Mutating a minibinder against the exodeoxyribonuclease 7 small subunit

A phenylalanine sits in the middle of the binding site on the exodeoxyribonuclease 7 small subunit from Ignavibacteria. Around it lies a helical surface of leucines and isoleucines, bordered by glutamates. The binder is an 83-residue miniprotein that meets this surface with its first and third helices. All structures and binding effects described here are inferred by computation rather than observed.

Target sequence: MTKVKSTKSFEEKLKRLEQISELLESGDVQLEESISLFEEGIKLSKECLAILENAELKITKLKKEVSNKSNYEGDDE

Starting binder: SDAAIFRAFLARIARLLFRELRRALEEGASPDEIRRTLERIRSTVADFKREFESAEPEYRRYFAAVESRLEQHLDEVEALLAN

Modelled complex:
């Protein structure tokens, strides 16, 4: 079943990232837990980046379709 | 102590990466603003790298592992700025 995903999952990742930042800055966390929290933070950051990148790619493709009809069909690098 | 320095490193990177950079990306900040934040993170890593040159081997390994994963992630963000 593929339909349980929601924007709640993305917002929960953002909220957790904020929480992790606060915990690490507080100084109340032992070293082992600090490392674990940081690893979790990196993983969440990569997931959030992928979501944002996917949304940007959709917008770029739409703009490229309208724009490229005038000149070239190649990639922009 | 090496532990205290390592915790300070993680806290500083967490603030810059998990809060400041994430927020800038989410809000659609300009490429220049995002690049400036990336530079602050890389500069922070460089500063702490000097702190860890004389640290116990365990903390040097911890730092190297974090540096490697962080640099890979920063490169991915920078690739998004290619326009």
């Amino acid at each position: 079943m593929t339909k349980v995903k929601s924007t709640k999952s993305f917002e929960e990742k953002l909220k957790r990232l904020e929480q992790i930042s606060e915990l690490l800055e507080s100084g109340d966390v032992q070293l082992e837990e600090s490392i674990s929290l940081f690893e979790e933070g990196i993983k969440l950051s990569k997931e959030c980046l992928a979501i944002l990148e996917n949304a940007e790619l959709k917008i770029t493709k739409l703009k490229k379709e309208v724009s490229n009809k005038s000149n070239y069909e190649g990639d922009d690098e | 102590s090496d532990a205290a320095i390592f915790r300070a490193f993680l806290a500083r990177i967490a603030r810059l990466l998990f809060r400041e950079l994430r927020r800038a990306l989410e809000e659609g900040a300009s490429p220049d603003e995002i690049r400036r934040t990336l530079e602050r993170i890389r500069s922070t890593v460089a500063d702490f790298k000097r702190e860890f040159e004389s640290a116990e081997p365990e903390y040097r390994r911890y730092f190297a592992a974090v540096e490697s994963r962080l640099e890979q992630h920063l490169d991915e963000v920078e690739a998004l700025l290619a326009n």

That phenylalanine is the target's Phe38, surrounded by the binder's Leu10, Ile13, Phe18 and Val66. Mutations are always in the binder, and each mutant is built on and compared with the current lead, initially the starting design.

With Leu10 to Val in helix 1 and Val77 to Thr in helix 3, the binder is predicted to underperform the current lead. Leu10 rests against the target's Ser34, Ile35 and Phe38, whereas the shorter valine reaches only Phe38. Thr77 still meets target Leu49, but brings a hydroxyl to a nonpolar contact. Either change could be responsible, and neither is kept.

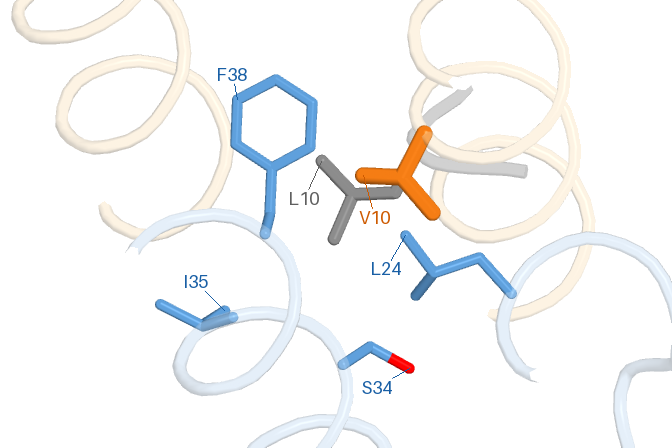
Leu10 to Val, with the old side chain in gray, the new one in orange, and target Leu24, Ser34, Ile35 and Phe38 in blue. Throughout, dashed lines are the polar contacts of just the one model drawn; a bond that most other predictions lack is treated as absent in the text.

After Arg15 to Leu and Glu26 to Asp, both in helix 1, affinity is expected to decrease. Arg15 lies against target Glu25, while leucine only grazes target Ser21, and Asp26 gives up a faint contact with target Leu14. Elsewhere, the binder loses a hydrogen bond to the target's Gly27 backbone, a salt bridge to its Glu18 and packing against its Leu17, which suggests that helix 1 sits less well overall.

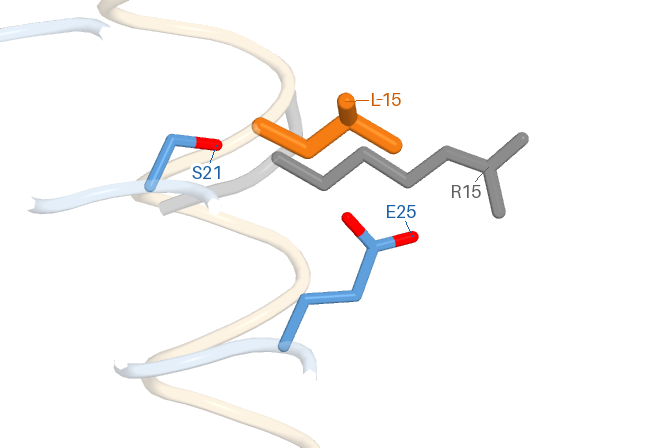
Arg15 to Leu, beside target Ser21 and Glu25.

Glu26 to Leu with Gln72 to Asn leaves modelled binding on par with the current lead. Leu26 settles against target Leu14 and Leu52, while Asn72, in helix 3, loses a marginal contact with target Lys46. The salt bridge from binder Arg19 to target Glu18 also goes, so gains and losses may cancel. The starting design stays.

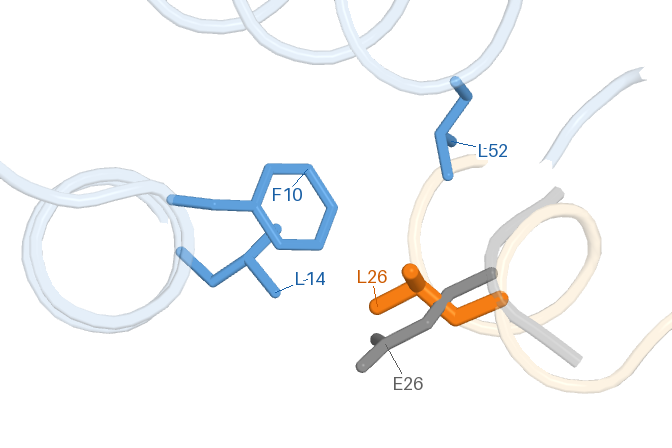
Glu26 to Leu near target Phe10, Leu14 and Leu52, with the old binder laid onto the new pose.

The mutant combining Leu10 to Phe and Arg15 to Ala is computed to bind worse. The ring keeps the leucine's partners and adds target Leu24, and Ala15 makes a backbone hydrogen bond to target Glu25. However, binder Phe6 leaves target Ile35, and binder Arg19 loses its salt bridges to target Glu18 and Glu22. New contacts at a mutated position can come with losses elsewhere.

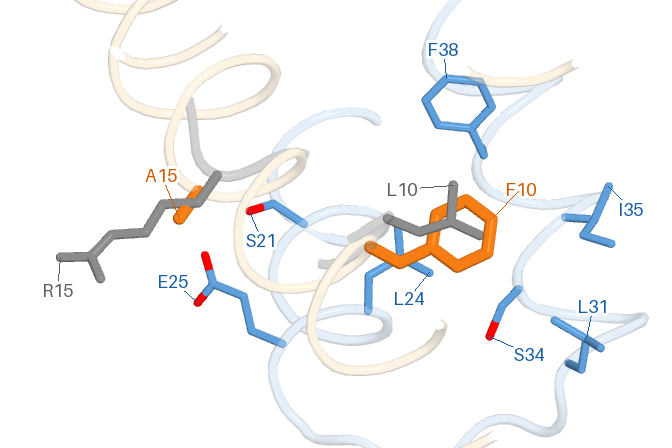
Leu10 to Phe and Arg15 to Ala, with target Leu24, Glu25, Ser34, Ile35 and Phe38.

With Leu10 to Gly in place, the binder is predicted to fall far short of the current lead. No reliable bound arrangement emerges, so there are no new contacts to read. Glycine removes the side chain that covers target Ser34, Ile35 and Phe38, and its flexibility may also destabilize helix 1.

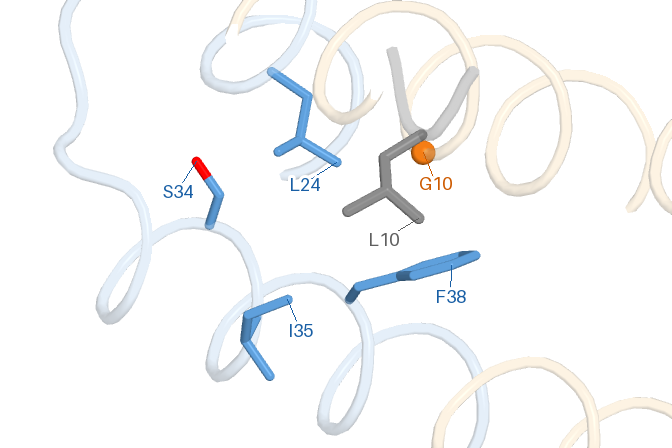
Leu10 to Gly, with target Leu24, Ser34, Ile35 and Phe38.

On mutating Val66 to Glu in helix 3, predicted affinity rises greatly. Valine touches target Phe38, and the longer glutamate keeps that contact while extending to target Glu39. Binder Arg69, already salt-bridged to Glu39, now also lies against it. Neighboring glutamates should repel, and although the arginine may ease this, the contacts do not fully explain so large a gain. This mutant becomes the current lead.

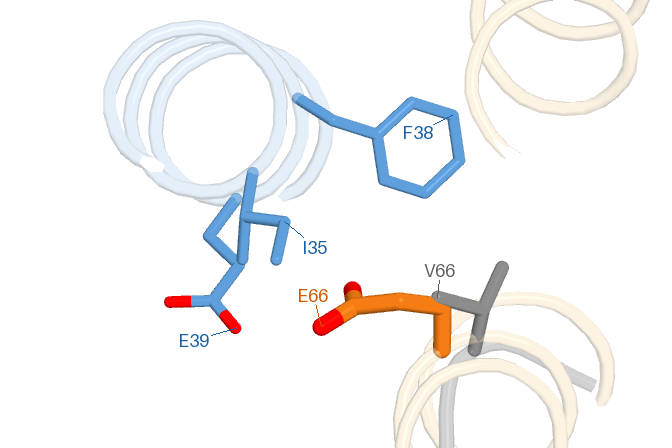
Val66 to Glu, beside target Ile35, Phe38 and Glu39.

Leu10 to Phe, now made alone on the Glu66 design, makes modelled binding far inferior. Again the ring adds target Leu24, and again binder Phe6 loses target Ile35. Binder Ala11 and Phe18 also part from target Leu24 and Ser45, respectively. Since smaller residues also appear in poorer mutants, position 10 seems to need a particular size and shape, with a ring perhaps wedging its neighbors away.

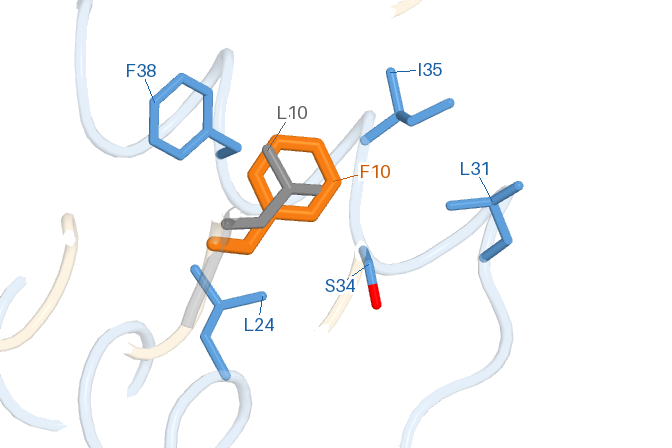
Leu10 to Phe, among target Leu24, Leu31, Ser34, Ile35 and Phe38.

Set against the current lead, the mutant with Arg7 to Lys and Leu80 to Tyr is computed to bind better. In helix 1, Lys7 keeps the contact with target Leu31 and the hydrogen bond to the target's Val29 backbone, but loses that to Gly27. Near the end of helix 3, Leu80 reaches only target Glu53, whereas tyrosine spreads across the target's Leu49, Leu52, Glu53 and Glu56 and hydrogen-bonds to Glu56. A ring tipped with a hydroxyl suits such a mixed nonpolar and acidic patch, though neither mutation is tested alone. Both join Glu66 in the current lead.

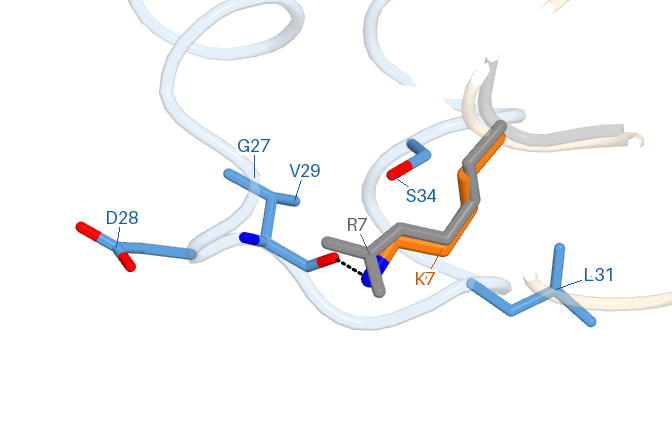
Arg7 to Lys, with target Gly27, Asp28, Val29, Leu31 and Ser34.

With Arg22 to Met in helix 1 and Arg69 to Ser in helix 3, the binder is predicted to match the current lead. The arginines' salt bridges to target Glu18 and Glu39 disappear. Met22 keeps target Leu14 and exchanges the target's Leu17 for Cys48, while Ser69 just brushes target Ile42. The bridges may be dispensable, or other contacts may compensate. The result also casts doubt on Glu66 needing Arg69 to balance its charge. Neither mutation is adopted.

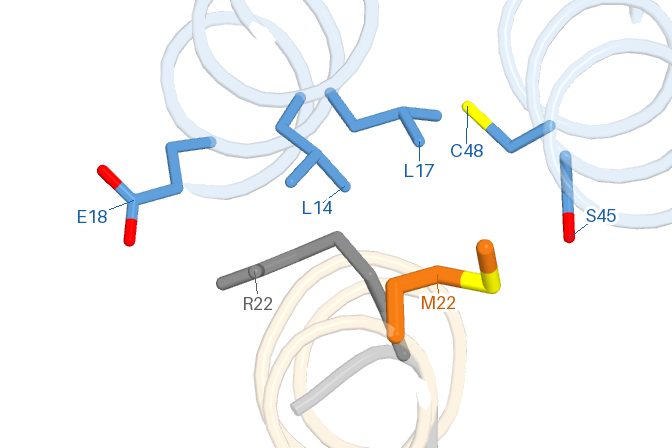
Arg22 to Met, with target Leu14, Leu17, Glu18, Ser45 and Cys48.

After Gln72 to Ser and Leu81 to Val, both in helix 3, affinity is expected to stay about the same. Position 72 only skims target Lys46 with either side chain, and position 81 has no lasting contact before or after. Both seem too peripheral to matter much, and the current lead stands.

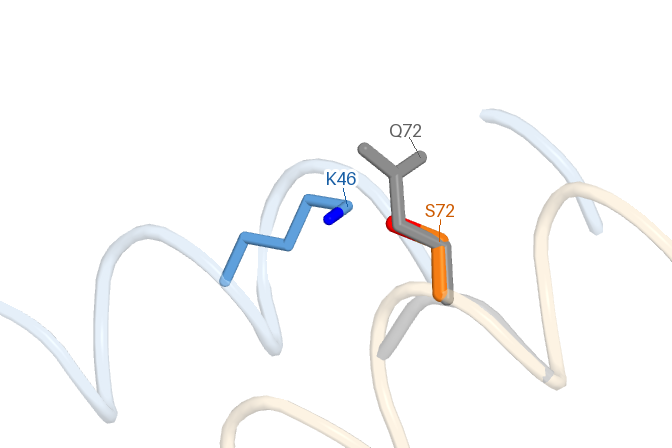
Gln72 to Ser, near target Lys46.

Glu26 to Tyr with Glu27 to His, in helix 1, puts modelled binding level with the current lead. Glu26 touches only target Leu14, while tyrosine adds the target's Phe10, Cys48 and Leu52 and hydrogen-bonds to the backbone of Cys48 and Leu49. Position 27 stays off the interface. As with leucine at 26, extra packing brings no evident benefit, for reasons the contacts do not reveal, and the pair is set aside.

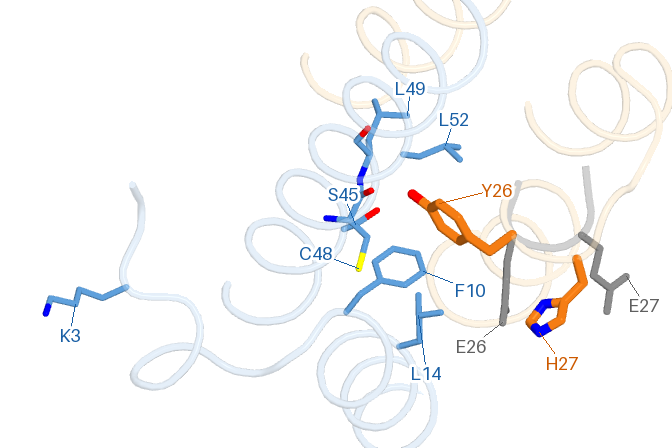
Glu26 to Tyr and Glu27 to His, with target Phe10, Leu14, Cys48, Leu49 and Leu52.

The Tyr62 to Gln mutant is computed to bind about as well as the current lead. Both side chains reach from helix 3 to target Ile35, and binder Lys7 gains a hydrogen bond to the target's Gly27 backbone. Glutamine's methylene groups may supply enough nonpolar surface to stand in for the ring. Tyr62 is retained.

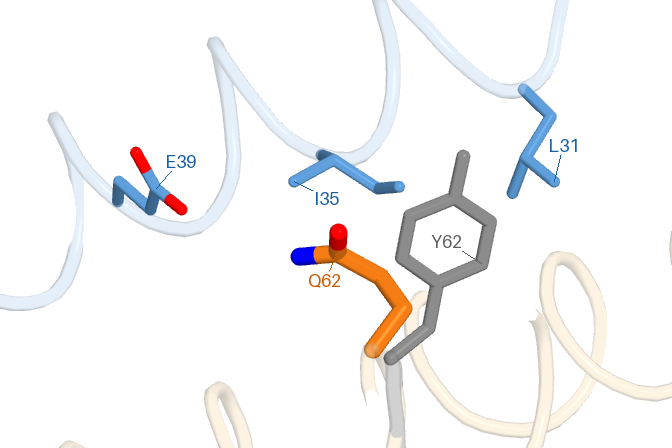
Tyr62 to Gln, beside target Leu31, Ile35 and Glu39.

With Ala11 to Leu in helix 1 and Leu70 to Trp in helix 3, the binder is predicted to underperform by a wide margin. It can no longer be placed on the target with confidence. In the current lead, Ala11 fits against target Leu24 and Glu25, and Leu70 scarcely reaches target Ile42. Larger residues could crowd the interface or disturb the binder's own fold, but the blame cannot be assigned to either.

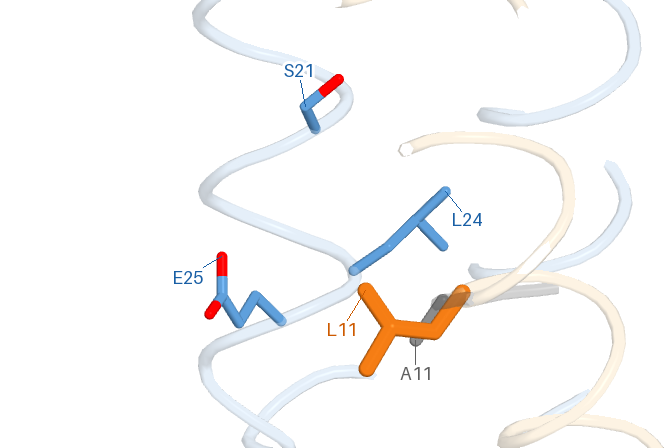
Ala11 to Leu, with target Ser21, Leu24 and Glu25.

Given Glu27 to Tyr and Arg69 to Tyr, predicted affinity hardly moves. Position 27 again finds no partner. Tyr69 lies against target Glu39 without the arginine's salt bridge, and binder Gln72 gains a hydrogen bond to target Lys46. As with serine, a positive charge at 69 looks optional. The current lead is unchanged.

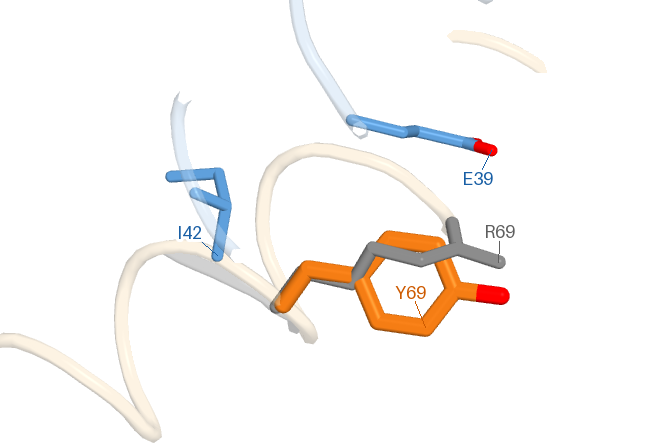
Arg69 to Tyr, beside target Glu39 and Ile42.

His73 to Tyr leaves the binder on par with the current lead in modelled binding. Either ring extends from helix 3 over target Ser45, Lys46 and Leu49, suggesting that a flat side chain serves here whatever its polar groups. His73 stays.

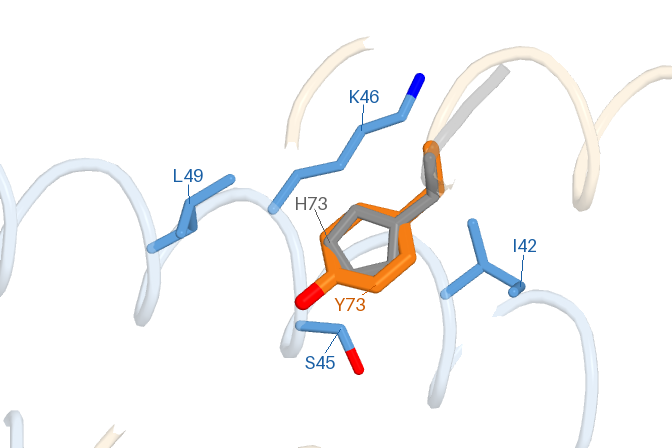
His73 to Tyr, with target Ile42, Ser45, Lys46 and Leu49.

For the mutant with Arg15 to Ser and Arg19 to Lys, computed binding is roughly equivalent to the current lead's. Ser15 replaces packing against target Glu25 with a hydrogen bond. Arg19 forms salt bridges with the target's Glu18, Glu22 and Glu25, whereas lysine bridges only to Glu25 and lies along Glu18 and Ser21. Exposed salt bridges compete with water, which may be why the exchange costs so little. These mutations are not carried forward.

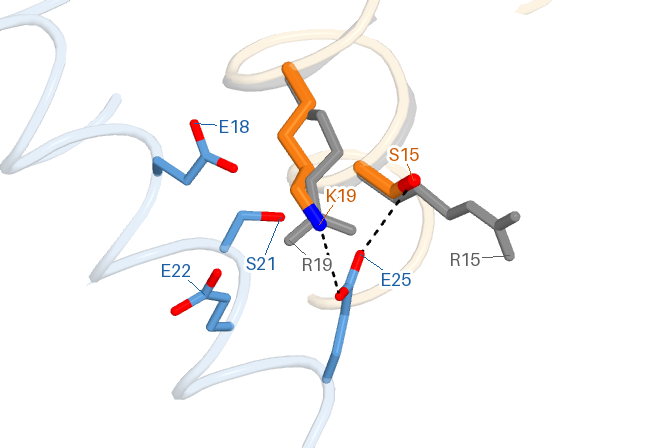
Arg19 to Lys and Arg15 to Ser, with target Glu18, Ser21, Glu22 and Glu25.

The best design overall carries Arg7 to Lys, Val66 to Glu and Leu80 to Tyr. It is predicted to bind far better than the starting design, and its interface is modelled with confidence.

Final binder: SDAAIFKAFLARIARLLFRELRRALEEGASPDEIRRTLERIRSTVADFKREFESAEPEYRRYFAAEESRLEQHLDEVEAYLAN

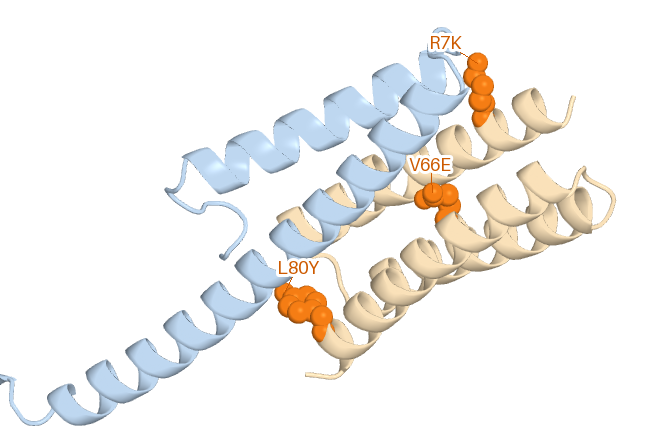
The final complex, with the target in pale blue, the binder in pale orange and the side chains that differ from the start as orange spheres.

For this target, the predictions favor a closely fitted nonpolar center, with the binder's Leu10, Ile13 and Phe18 around target Phe38, and binder Phe6 on target Leu31 and Ile35. Of these, only position 10 is varied, and leucine fares best. Along helix 3, they favor glutamate at 66, beside target Phe38 and Glu39, and tyrosine at 80, over the target patch from Leu49 to Glu56, the latter in company with lysine at 7.

Binder positions 15, 19 and 22 face the target's acidic edge, where arginines fit but not every salt bridge seems necessary. Positions 26, 62, 69 and 73 accept alternatives without a predicted gain. The predictions argue against shrinking or enlarging Leu10 and against adding bulk at 11 and 70 together. More tentatively, they favor keeping position 15 polar, since leucine and alanine there each appear only in a poorer double mutant.